# Substitutions in a nanobody against the lipoyl-binding domain of *Listeria monocytogenes* glycine cleavage system H protein

The target was the lipoyl-binding domain of glycine cleavage system H protein from *Listeria monocytogenes* serovar 1/2a.

Target sequence: SYVIGITDFAQDQLGDIVFVELPEVGDTVTKGDSIGSIESVKTVSDFYAPVTGKVVAVNETLEDEPELINSNPYDTGWILKLE

Starting nanobody sequence: QVQLVESGGGLVQAGDSLTLSCAASGRTSSIKAMGWFRQHPGKEREFVASIYWRSGRAYYADSVKGRFTISRDDVKNMVYLQMNSLKPEDTAVYYCAARVKGFVLREVSDVDYWGQGTQVTVSS

Structure prediction before any mutation:
Amino acid sequence: SYVIGITDFAQDQLGDIVFVELPEVGDTVTKGDSIGSIESVKTVSDFYAPVTGKVVAVNETLEDEPELINSNPYDTGWILKLE
Amino acid sequence: QVQLVESGGGLVQAGDSLTLSCAASGRTSSIKAMGWFRQHPGKEREFVASIYWRSGRAYYADSVKGRFTISRDDVKNMVYLQMNSLKPEDTAVYYCAARVKGFVLREVSDVDYWGQGTQVTVSS
């Protein structure tokens, strides 16, 4: 299984994250598909599946605290889990 | 494999309101976002408004903020554009758009499916 966070999606310098659109648990995704979006103060971008799998968890805390993606990416700032 | 059909266009006076509707059919479960673009005579299509399908979060072009409202009915697979305080410069063909390959719908290159368009004419 895979835990997905900002390091899997950050190719450009992101500003503070203000909103994320997440997939639902149970969705099947294919490597390279867009699986959600990240909006920062600077820009909005799709983020893409790094592997094919099924979404088994999403970090629902990000609805209220999307900035955790930047500020604590290795602990509370995870985005979703794939199997 | 998504079809989009717009309705509600017409001729109105400046200051009037008008509601556009767009019905989606086909493989609608794949839709991630829907929105509206418009094309003024002799110009390229430009973004008007979009709405994320699941969250309902909406985005608007600066030129329409405060006057237009996008909404959706996910049971009927409908998206609506309520246009208030219409101006002659809002005259355009309005196109419904759907995004299935991603979530962000802000530019023409984001659009996966288009409707046929509906004419809105605002006379002074």
């Amino acid at each position: 299984s895979y835990v997905i966070g900002i390091t899997d999606f950050a190719q450009d310098q992101l500003g503070d994250i203000v909103f994320v659109e997440l997939p639902e648990v149970g969705d099947t995704v294919t490597k390279g598909d867009s699986i959600g979006s990240i909006e920062s103060v600077k820009t909005v971008s799709d983020f893409y599946a790094p592997v094919t799998g099924k979404v088994v968890a999403v970090n629902e805390t990000l609805e209220d605290e999307p900035e955790l993606i930047n500020s604590n990416p290795y602990d509370t700032g995870w985005i979703l889990k794939l199997e | 494999q998504v079809q989009l059909v717009e309705s509600g266009g017409g001729l109105v006076q400046a200051g009037d309101s008008l509601t556009l509707s767009c019905a989606a059919s086909g493989r609608t479960s794949s839709i991630k976002a829907m929105g509206w673009f418009r094309q003024h005579p002799g110009k390229e299509r430009e973004f008007v408004a979009s709405i994320y399908w699941r969250s309902g979060r909406a985005y608007y072009a600066d030129s329409v903020k405060g006057r237009f409202t996008i909404s959706r009915d996910d049971v009927k697979n409908m998206v609506y554009l309520q246009m208030n305080s219409l101006k002659p410069e809002d005259t355009a063909v309005y196109y419904c758009a759907a995004r299935v390959k991603g979530f962000v719908l802000r530019e023409v290159s984001d659009v996966d499916y288009w409707g046929q368009g509906t004419q809105v004419t605002v006379s002074s």

All structures and outcomes described here were computed, and none was measured in an experiment.

## CDR2 and CDR3 facing F19, E39 and D46

Round 1 tested R to P at position 57 in CDR2, counting residues sequentially along the chain. The substitution ranked lower than the parent, which was kept. Neither the parent nor the variant had a confidently predicted pose, so no contacts could be compared. Proline removes arginine's positive charge and its long side chain, but whether either loss mattered could not be read from the models.

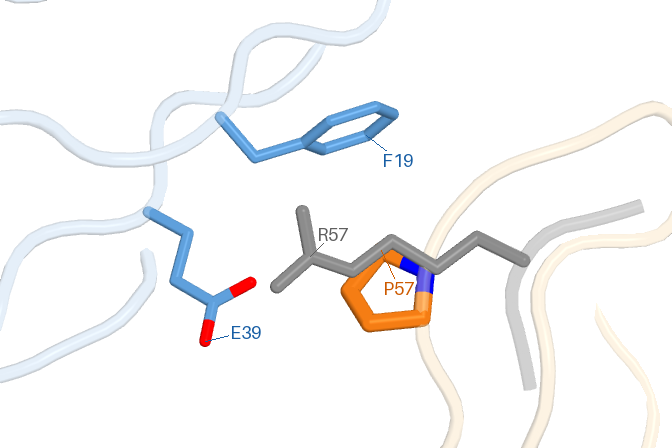
Close-up of R to P at position 57 in the nanobody, with the old side chain in gray, the new one in orange, and target residues F19 and E39 in blue. The close-ups each come from a single predicted structure, whose polar contacts are dashed; the text goes by what most predictions agree on, which may be fewer bonds.

Round 2 tested F to Y at position 103 in CDR3. It ranked higher and became the new parent. The pose was now confident: Y103 packed against target residues E21, S34, I35 and G36, while its backbone hydrogen-bonded to D46 of the target. The old phenylalanine had no reliable pose for comparison. One plausible inference is that tyrosine's hydroxyl suits this partly polar surface better than a plain hydrocarbon ring.

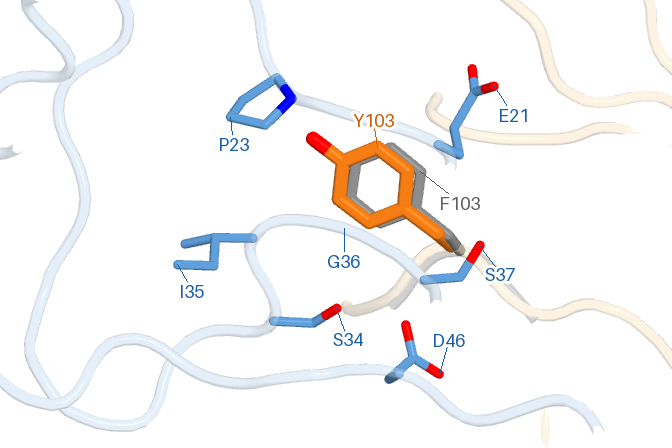
Close-up of F to Y at position 103, with target residues E21, P23, S34, I35, G36, S37 and D46.

Round 3 returned to position 57 with R to H. This substitution was predicted to be beneficial, and the variant became the parent. R57 had packed on target F19 and formed a salt bridge with target E39; H57 kept only the packing on F19. Elsewhere in the binder, R106 took up a salt bridge with E39, while Y59 lost both its hydrogen bond to E39 and its packing there. The contacts show an exchange of partners around E39 rather than a clear gain, so they do not fully explain the better rank.

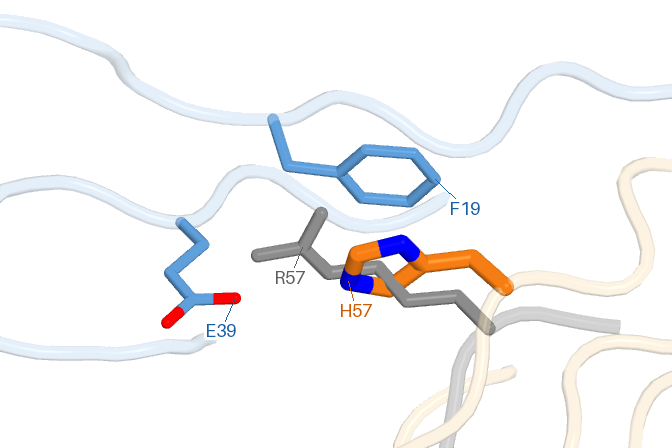
Close-up of R to H at position 57, with target residues F19 and E39.

Round 4 combined Y to F at position 52, V to T at position 104 and R to K at position 106. The set ranked higher than the parent and replaced it. In CDR2, F52 still packed on target F19, E21 and S37 but gave up the hydrogen bond Y52 had made to S37. In CDR3, V104 had packed on V44, S45 and D46; T104 instead hydrogen-bonded to S37 and D46 through its side chain, and to D46 through its backbone as well. K106 lost the salt bridge R106 had made with E39 and was left only near V44. Binder residue Y59 regained its hydrogen bond to E39 and its packing there, and S55 now packed on F19. The new polar contacts of T104 may have helped, but this round alone could not divide the credit among the three changes.

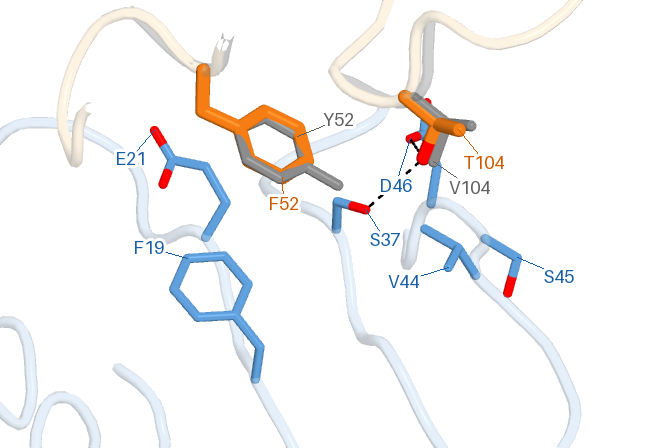
Close-up of Y to F at position 52 and V to T at position 104, with target residues F19, E21, S37, V44, S45 and D46.

## Positions 52, 103 and 104 beside E21, S37 and D46

Round 5 combined F to S at position 52, K to T at position 101 and Y to N at position 103. It ranked far lower, and the parent stayed. In the parent, F52 packed on target F19, E21 and S37, and Y103 covered E21, P23, S34, I35 and G36, with a backbone hydrogen bond to D46; K101 merely came near S34. The variant had no confident pose. Losing two aromatic rings at once probably cost much of the packing, though the three effects could not be separated.

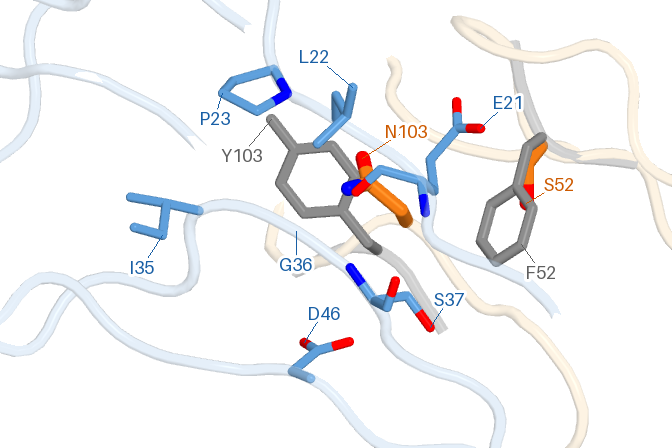
Close-up of F to S at position 52 and Y to N at position 103, laid onto the earlier design's pose, with target residues E21, L22, P23, I35, G36, S37 and D46.

Round 6 tested T to V at position 104. The substitution was predicted to be deleterious, so the parent was retained. V104 packed on target V44 and S45 and kept the backbone hydrogen bond to D46, but the side-chain hydrogen bonds of T104 to S37 and D46 disappeared. Y59 of the binder also lost its packing on V44. Valine is close to threonine in size but has no hydroxyl, which likely accounts for the lower rank.

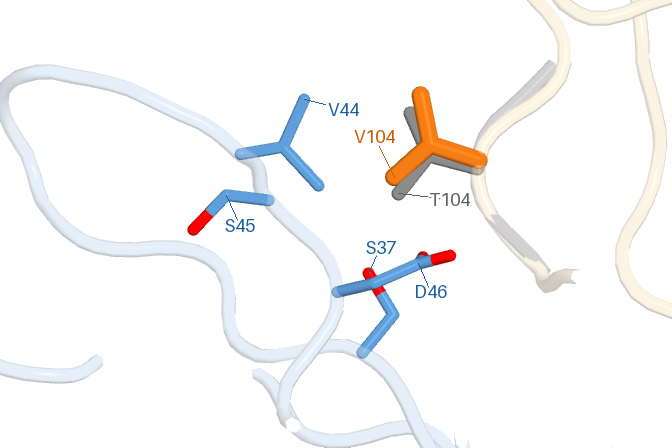
Close-up of T to V at position 104, with target residues S37, V44, S45 and D46.

Round 7 tested Y to G at position 103, which ranked far lower and left the parent unchanged. All the packing of Y103 on the target vanished, and the backbone hydrogen bond at this position moved from D46 to E21. The binder gained a salt bridge from K32 to target D27 and a backbone hydrogen bond from G102 to S34. It lost the contact of F52 with S37, along with R54's packing on L22 and backbone hydrogen bond to E21. Glycine has no side chain to fill the space, and the new polar contacts apparently did not make up for that.

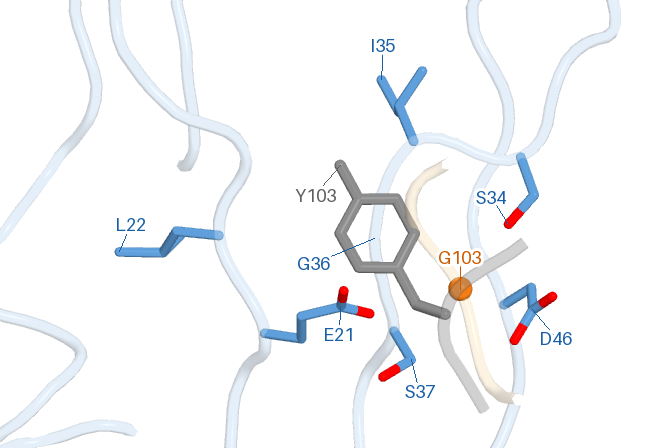
Close-up of Y to G at position 103, with target residues E21, L22, S34, I35, G36, S37 and D46.

Round 8 tested F to H at position 52. It was predicted to be strongly deleterious, and the parent remained in place. H52 still packed on target F19 and E21 but no longer on S37. K106 gained packing on V44, whereas R54 lost its side-chain hydrogen bond to the backbone of P23. Histidine is aromatic but smaller and more polar than phenylalanine, which probably makes it a poorer partner for F19.

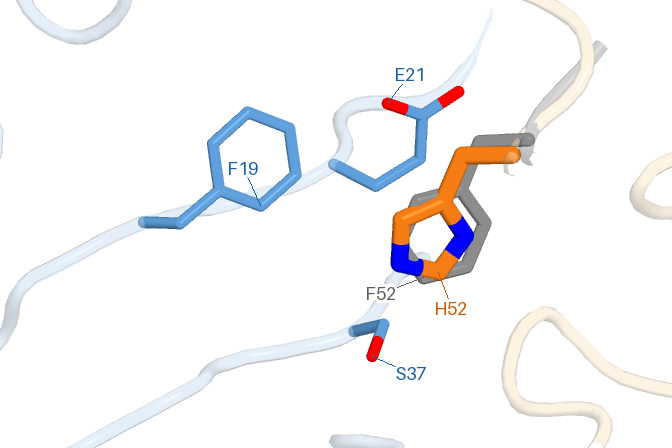
Close-up of F to H at position 52, with target residues F19, E21 and S37.

Round 9 combined G to T at position 102, T to S at position 104 and K to R at position 106. The set ranked far lower, and the parent was kept. Before the change, G102 sat near target S34 and D46, T104 hydrogen-bonded to S37 and D46, and K106 lay near V44. Afterwards no pose was confident. Serine retains a hydroxyl, so the loss of T104 is not an obvious cause, and the contacts cannot show which substitution did the harm.

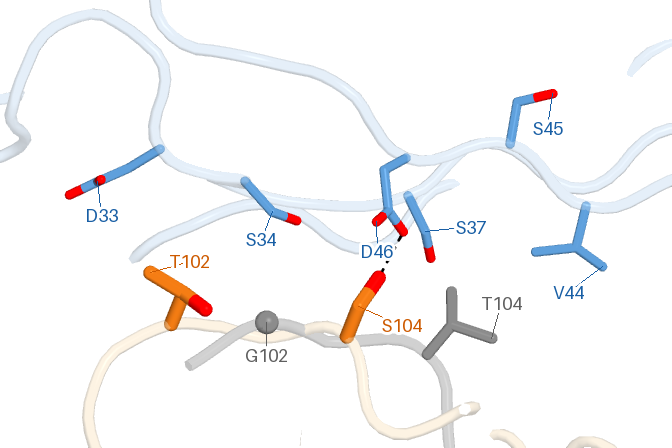
Close-up of G to T at position 102 and T to S at position 104, with target residues D33, S34, S37, V44, S45 and D46.

Round 10 tested F to L at position 52. This ranked far lower than the parent, which stayed. L52 kept the packing on target F19 and E21 but lost S37. R54 no longer packed on L22 or hydrogen-bonded to the backbone of P23, although K106 gained packing on V44. Leucine is hydrophobic but lacks a ring, suggesting that greasiness alone does not satisfy this position.

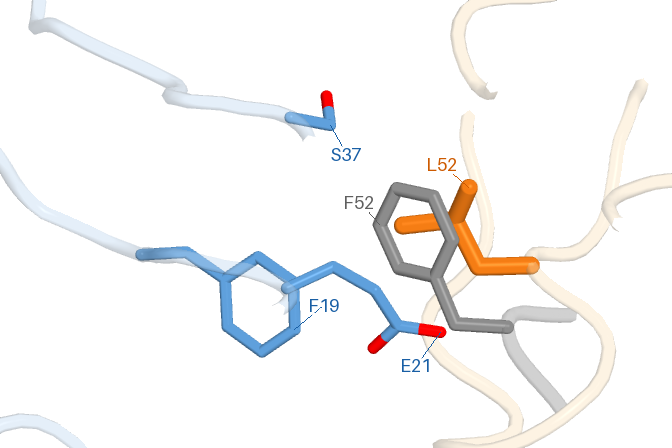
Close-up of F to L at position 52, with target residues F19, E21 and S37.

## CDR2 beside F19, E21, E39 and V44

Round 11 tested Y to K at position 59, and it ranked lower; the parent was unchanged. Y59 had hydrogen-bonded to target E39 and packed on E39 and V44. K59 kept the packing on E39 and formed a salt bridge with it, but lost V44. In CDR3, T104 gained packing on V44 and a side-chain hydrogen bond to the backbone of D46, while K106 gained one to the backbone of V44. The extra charge pairing seemingly did not compensate for the missing aromatic ring.

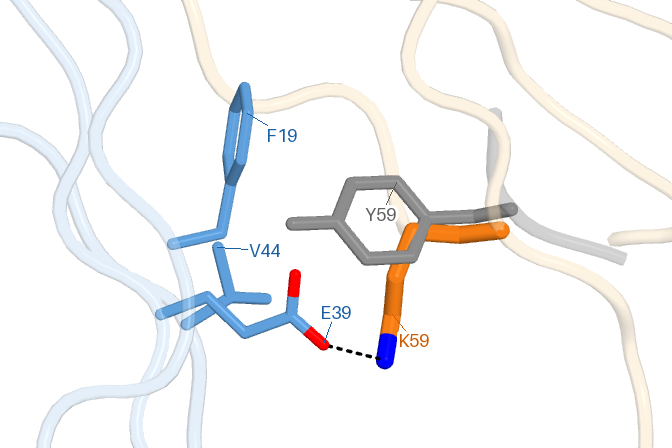
Close-up of Y to K at position 59, with target residues F19, E39 and V44.

Round 12 combined F to D at position 52, Y to W at position 59 and K to R at position 106. It was predicted to be strongly deleterious, and the parent was kept. The contacts of F52 with target F19, E21 and S37, and of Y59 with E39 and V44, could not be traced in the variant, whose pose was not confident. Aspartate at position 52 would place a negative charge near E21, a likely problem, but the round did not isolate it from the other two changes.

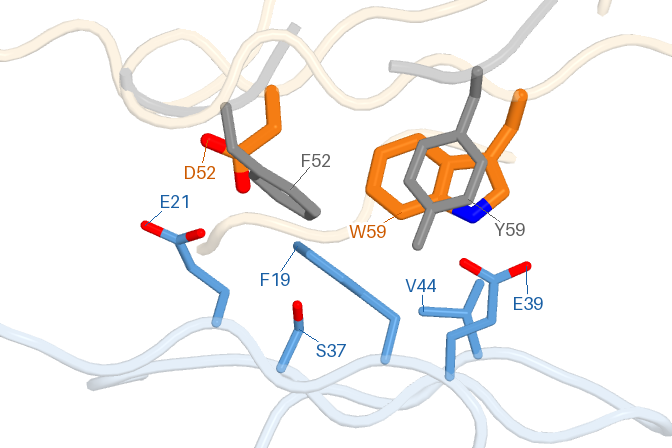
Close-up of F to D at position 52 and Y to W at position 59, with target residues F19, E21, S37, E39 and V44.

Round 13 tested S to D at position 55. It ranked far lower, so the parent stayed. S55 had packed on target F19 and hydrogen-bonded to E21 through both its backbone and its side chain. With D55 the confident pose was lost. The probable reason is charge: aspartate and E21 are both negative and should repel each other.

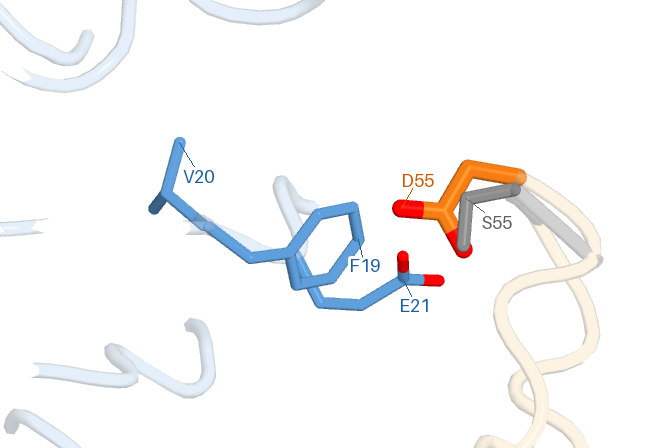
Close-up of S to D at position 55, laid onto the earlier design's pose, with target residues F19, V20 and E21.

Round 14 tested Y to R at position 59, which was predicted to be deleterious and did not displace the parent. R59 preserved the packing on target E39 and V44 and exchanged the hydrogen bond to E39 for a salt bridge. T104 gained packing on V44 and S45, plus a side-chain hydrogen bond to the backbone of D46. These contacts look at least as rich as before, so they do not explain the lower rank; the lost aromatic ring is one possible cause.

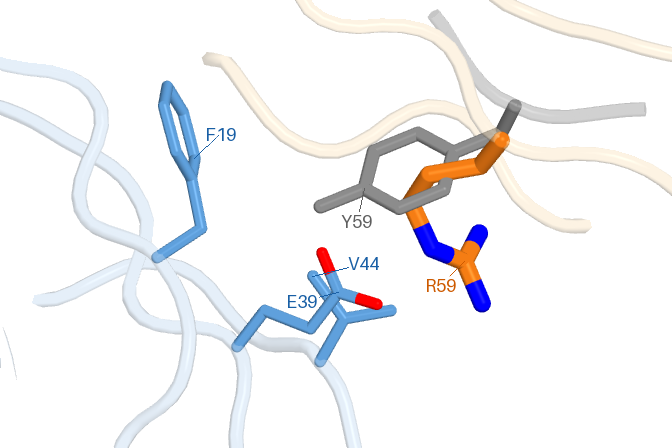
Close-up of Y to R at position 59, with target residues F19, E39 and V44.

Round 15 tested F to K at position 52. It ranked far lower, and the parent remained. The packing of F52 on target F19, E21 and S37 had no confident counterpart in the variant. A charged, flexible lysine is presumably a poor substitute for a hydrophobic ring beside F19, even with the acidic E21 close by.

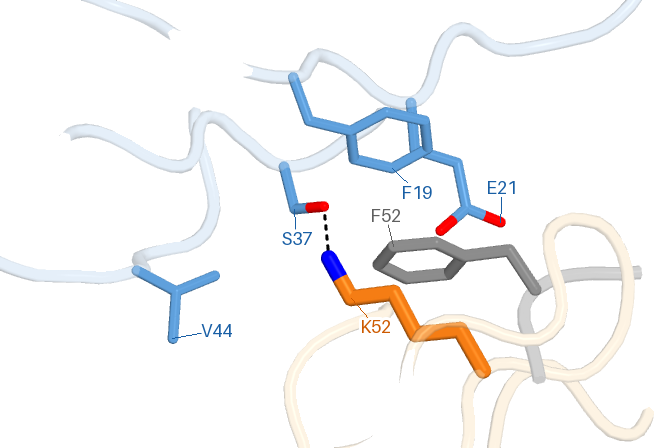
Close-up of F to K at position 52, with target residues F19, E21, S37 and V44.

Round 16 tested Y to D at position 59. The substitution was predicted to be strongly deleterious, leaving the parent in place. The hydrogen bond to target E39 and the packing on E39 and V44 were gone, and D59 instead put a negative charge close to E39. T104 again gained packing on V44 and S45 and a side-chain hydrogen bond to the backbone of D46. Repulsion between the two acids likely outweighed those gains.

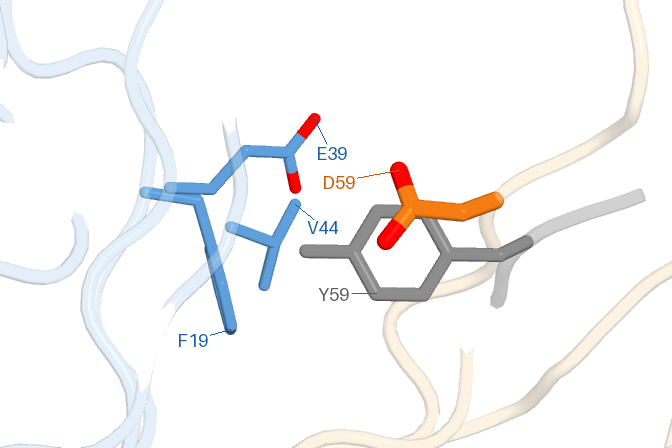
Close-up of Y to D at position 59, with target residues F19, E39 and V44.

## CDR2 near F19, E24 and E63

Round 17 combined S to L at position 55, H to Q at position 57 and K to R at position 101. The set ranked far lower, and the parent was retained. In the parent, S55 packed on target F19 and hydrogen-bonded to E21, H57 packed on F19, and K101 lay near S34. The variant had no confident pose. Leucine cannot make the side-chain hydrogen bond to E21, which may have contributed, but the three changes were not tested apart.

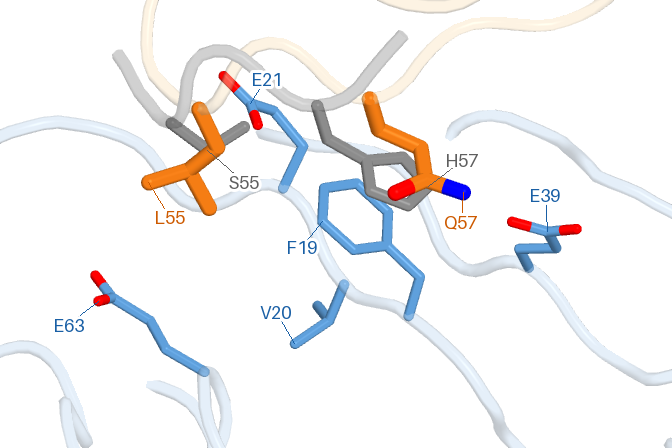
Close-up of S to L at position 55 and H to Q at position 57, with target residues F19, V20, E21, E39 and E63.

Round 18 tested F to M at position 52. It ranked lower, though not by the wide margin seen with histidine, leucine or lysine there, and the parent stayed. M52 packed on target F19 and E21 but not S37. R54 gained a side-chain hydrogen bond to the backbone of L22, and T104 and K106 both gained packing on V44, while Y59 lost its own contact with V44. Methionine is nonpolar but not aromatic, which may explain why it replaced phenylalanine only in part.

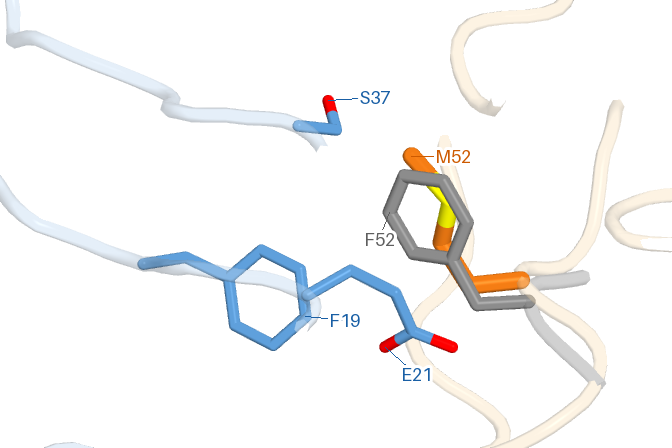
Close-up of F to M at position 52, with target residues F19, E21 and S37.

Round 19 tested R to V at position 54, which ranked far lower than the parent and was not adopted. R54 had formed salt bridges with target E24 and E63, packed on L22 and E24, hydrogen-bonded through its side chain to the backbone of P23, and through its own backbone to E21. V54 merely came near E21 and E24. Y59 also lost its contacts with E39, although T104 gained packing on V44 and S45 and a side-chain hydrogen bond to the backbone of D46. Valine carries no charge to pair with the two glutamates, the likeliest source of the drop.

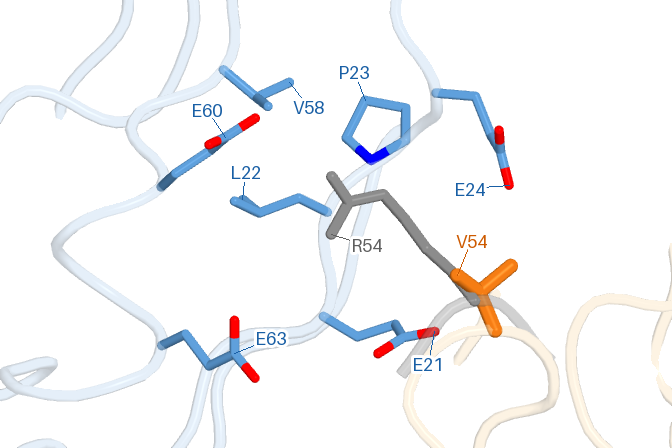
Close-up of R to V at position 54, with target residues E21, L22, P23, E24, V58, E60 and E63.

## The complete interface

The best design overall was the parent established in round 4. It carried Y to F at position 52, R to H at position 57, F to Y at position 103, V to T at position 104 and R to K at position 106, and it ranked far higher than the starting nanobody, with a confidently predicted interface.

Final nanobody sequence: QVQLVESGGGLVQAGDSLTLSCAASGRTSSIKAMGWFRQHPGKEREFVASIFWRSGHAYYADSVKGRFTISRDDVKNMVYLQMNSLKPEDTAVYYCAARVKGYTLKEVSDVDYWGQGTQVTVSS

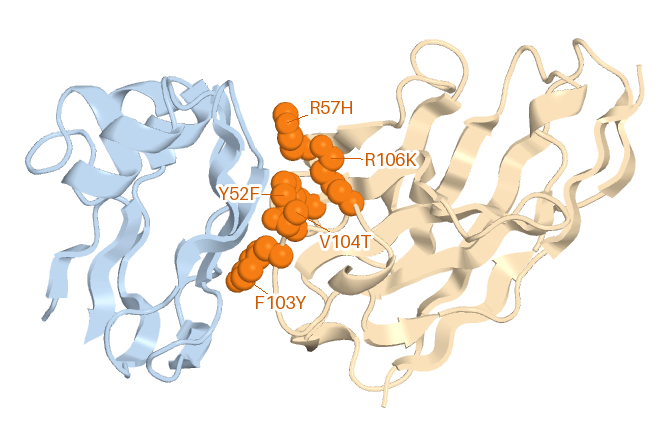
The whole final complex, with the target in pale blue, the binder in pale orange, and the side chains that differ from the start as orange spheres.

## What this target wants from a binder

The predictions favored a large aromatic side chain at position 52, set against target F19, E21 and S37. Histidine, leucine, methionine and lysine all ranked lower there as single changes, with methionine the least damaging. Tyrosine was present before round 4, but its exchange for phenylalanine was never tested alone. Position 103 favored tyrosine, which spread over E21, P23, S34, I35 and G36; phenylalanine ranked lower and glycine far lower.

Position 104 favored threonine, whose side chain hydrogen-bonded to S37 and D46, over valine. Serine there was tried only alongside other changes, so its own effect is unknown. Position 59 favored tyrosine beside E39 and V44. Lysine and arginine ranked lower despite forming salt bridges with E39, and aspartate fared far worse.

The target's acidic residues shaped much of the rest. Position 54 favored arginine, which paired with E24 and E63. Position 55 favored a small, polar serine next to E21, and aspartate was strongly disfavored. Position 57 favored histidine over arginine, for reasons the contacts left unclear. R99 formed a predicted salt bridge with D46, but no round tested it.

The predictions therefore advise against acidic side chains near E21 and E39, against trading the ring at position 52 for a merely greasy or charged side chain, and against removing the side chain at position 103. They also caution that an added salt bridge or extra packing elsewhere does not guarantee a better rank.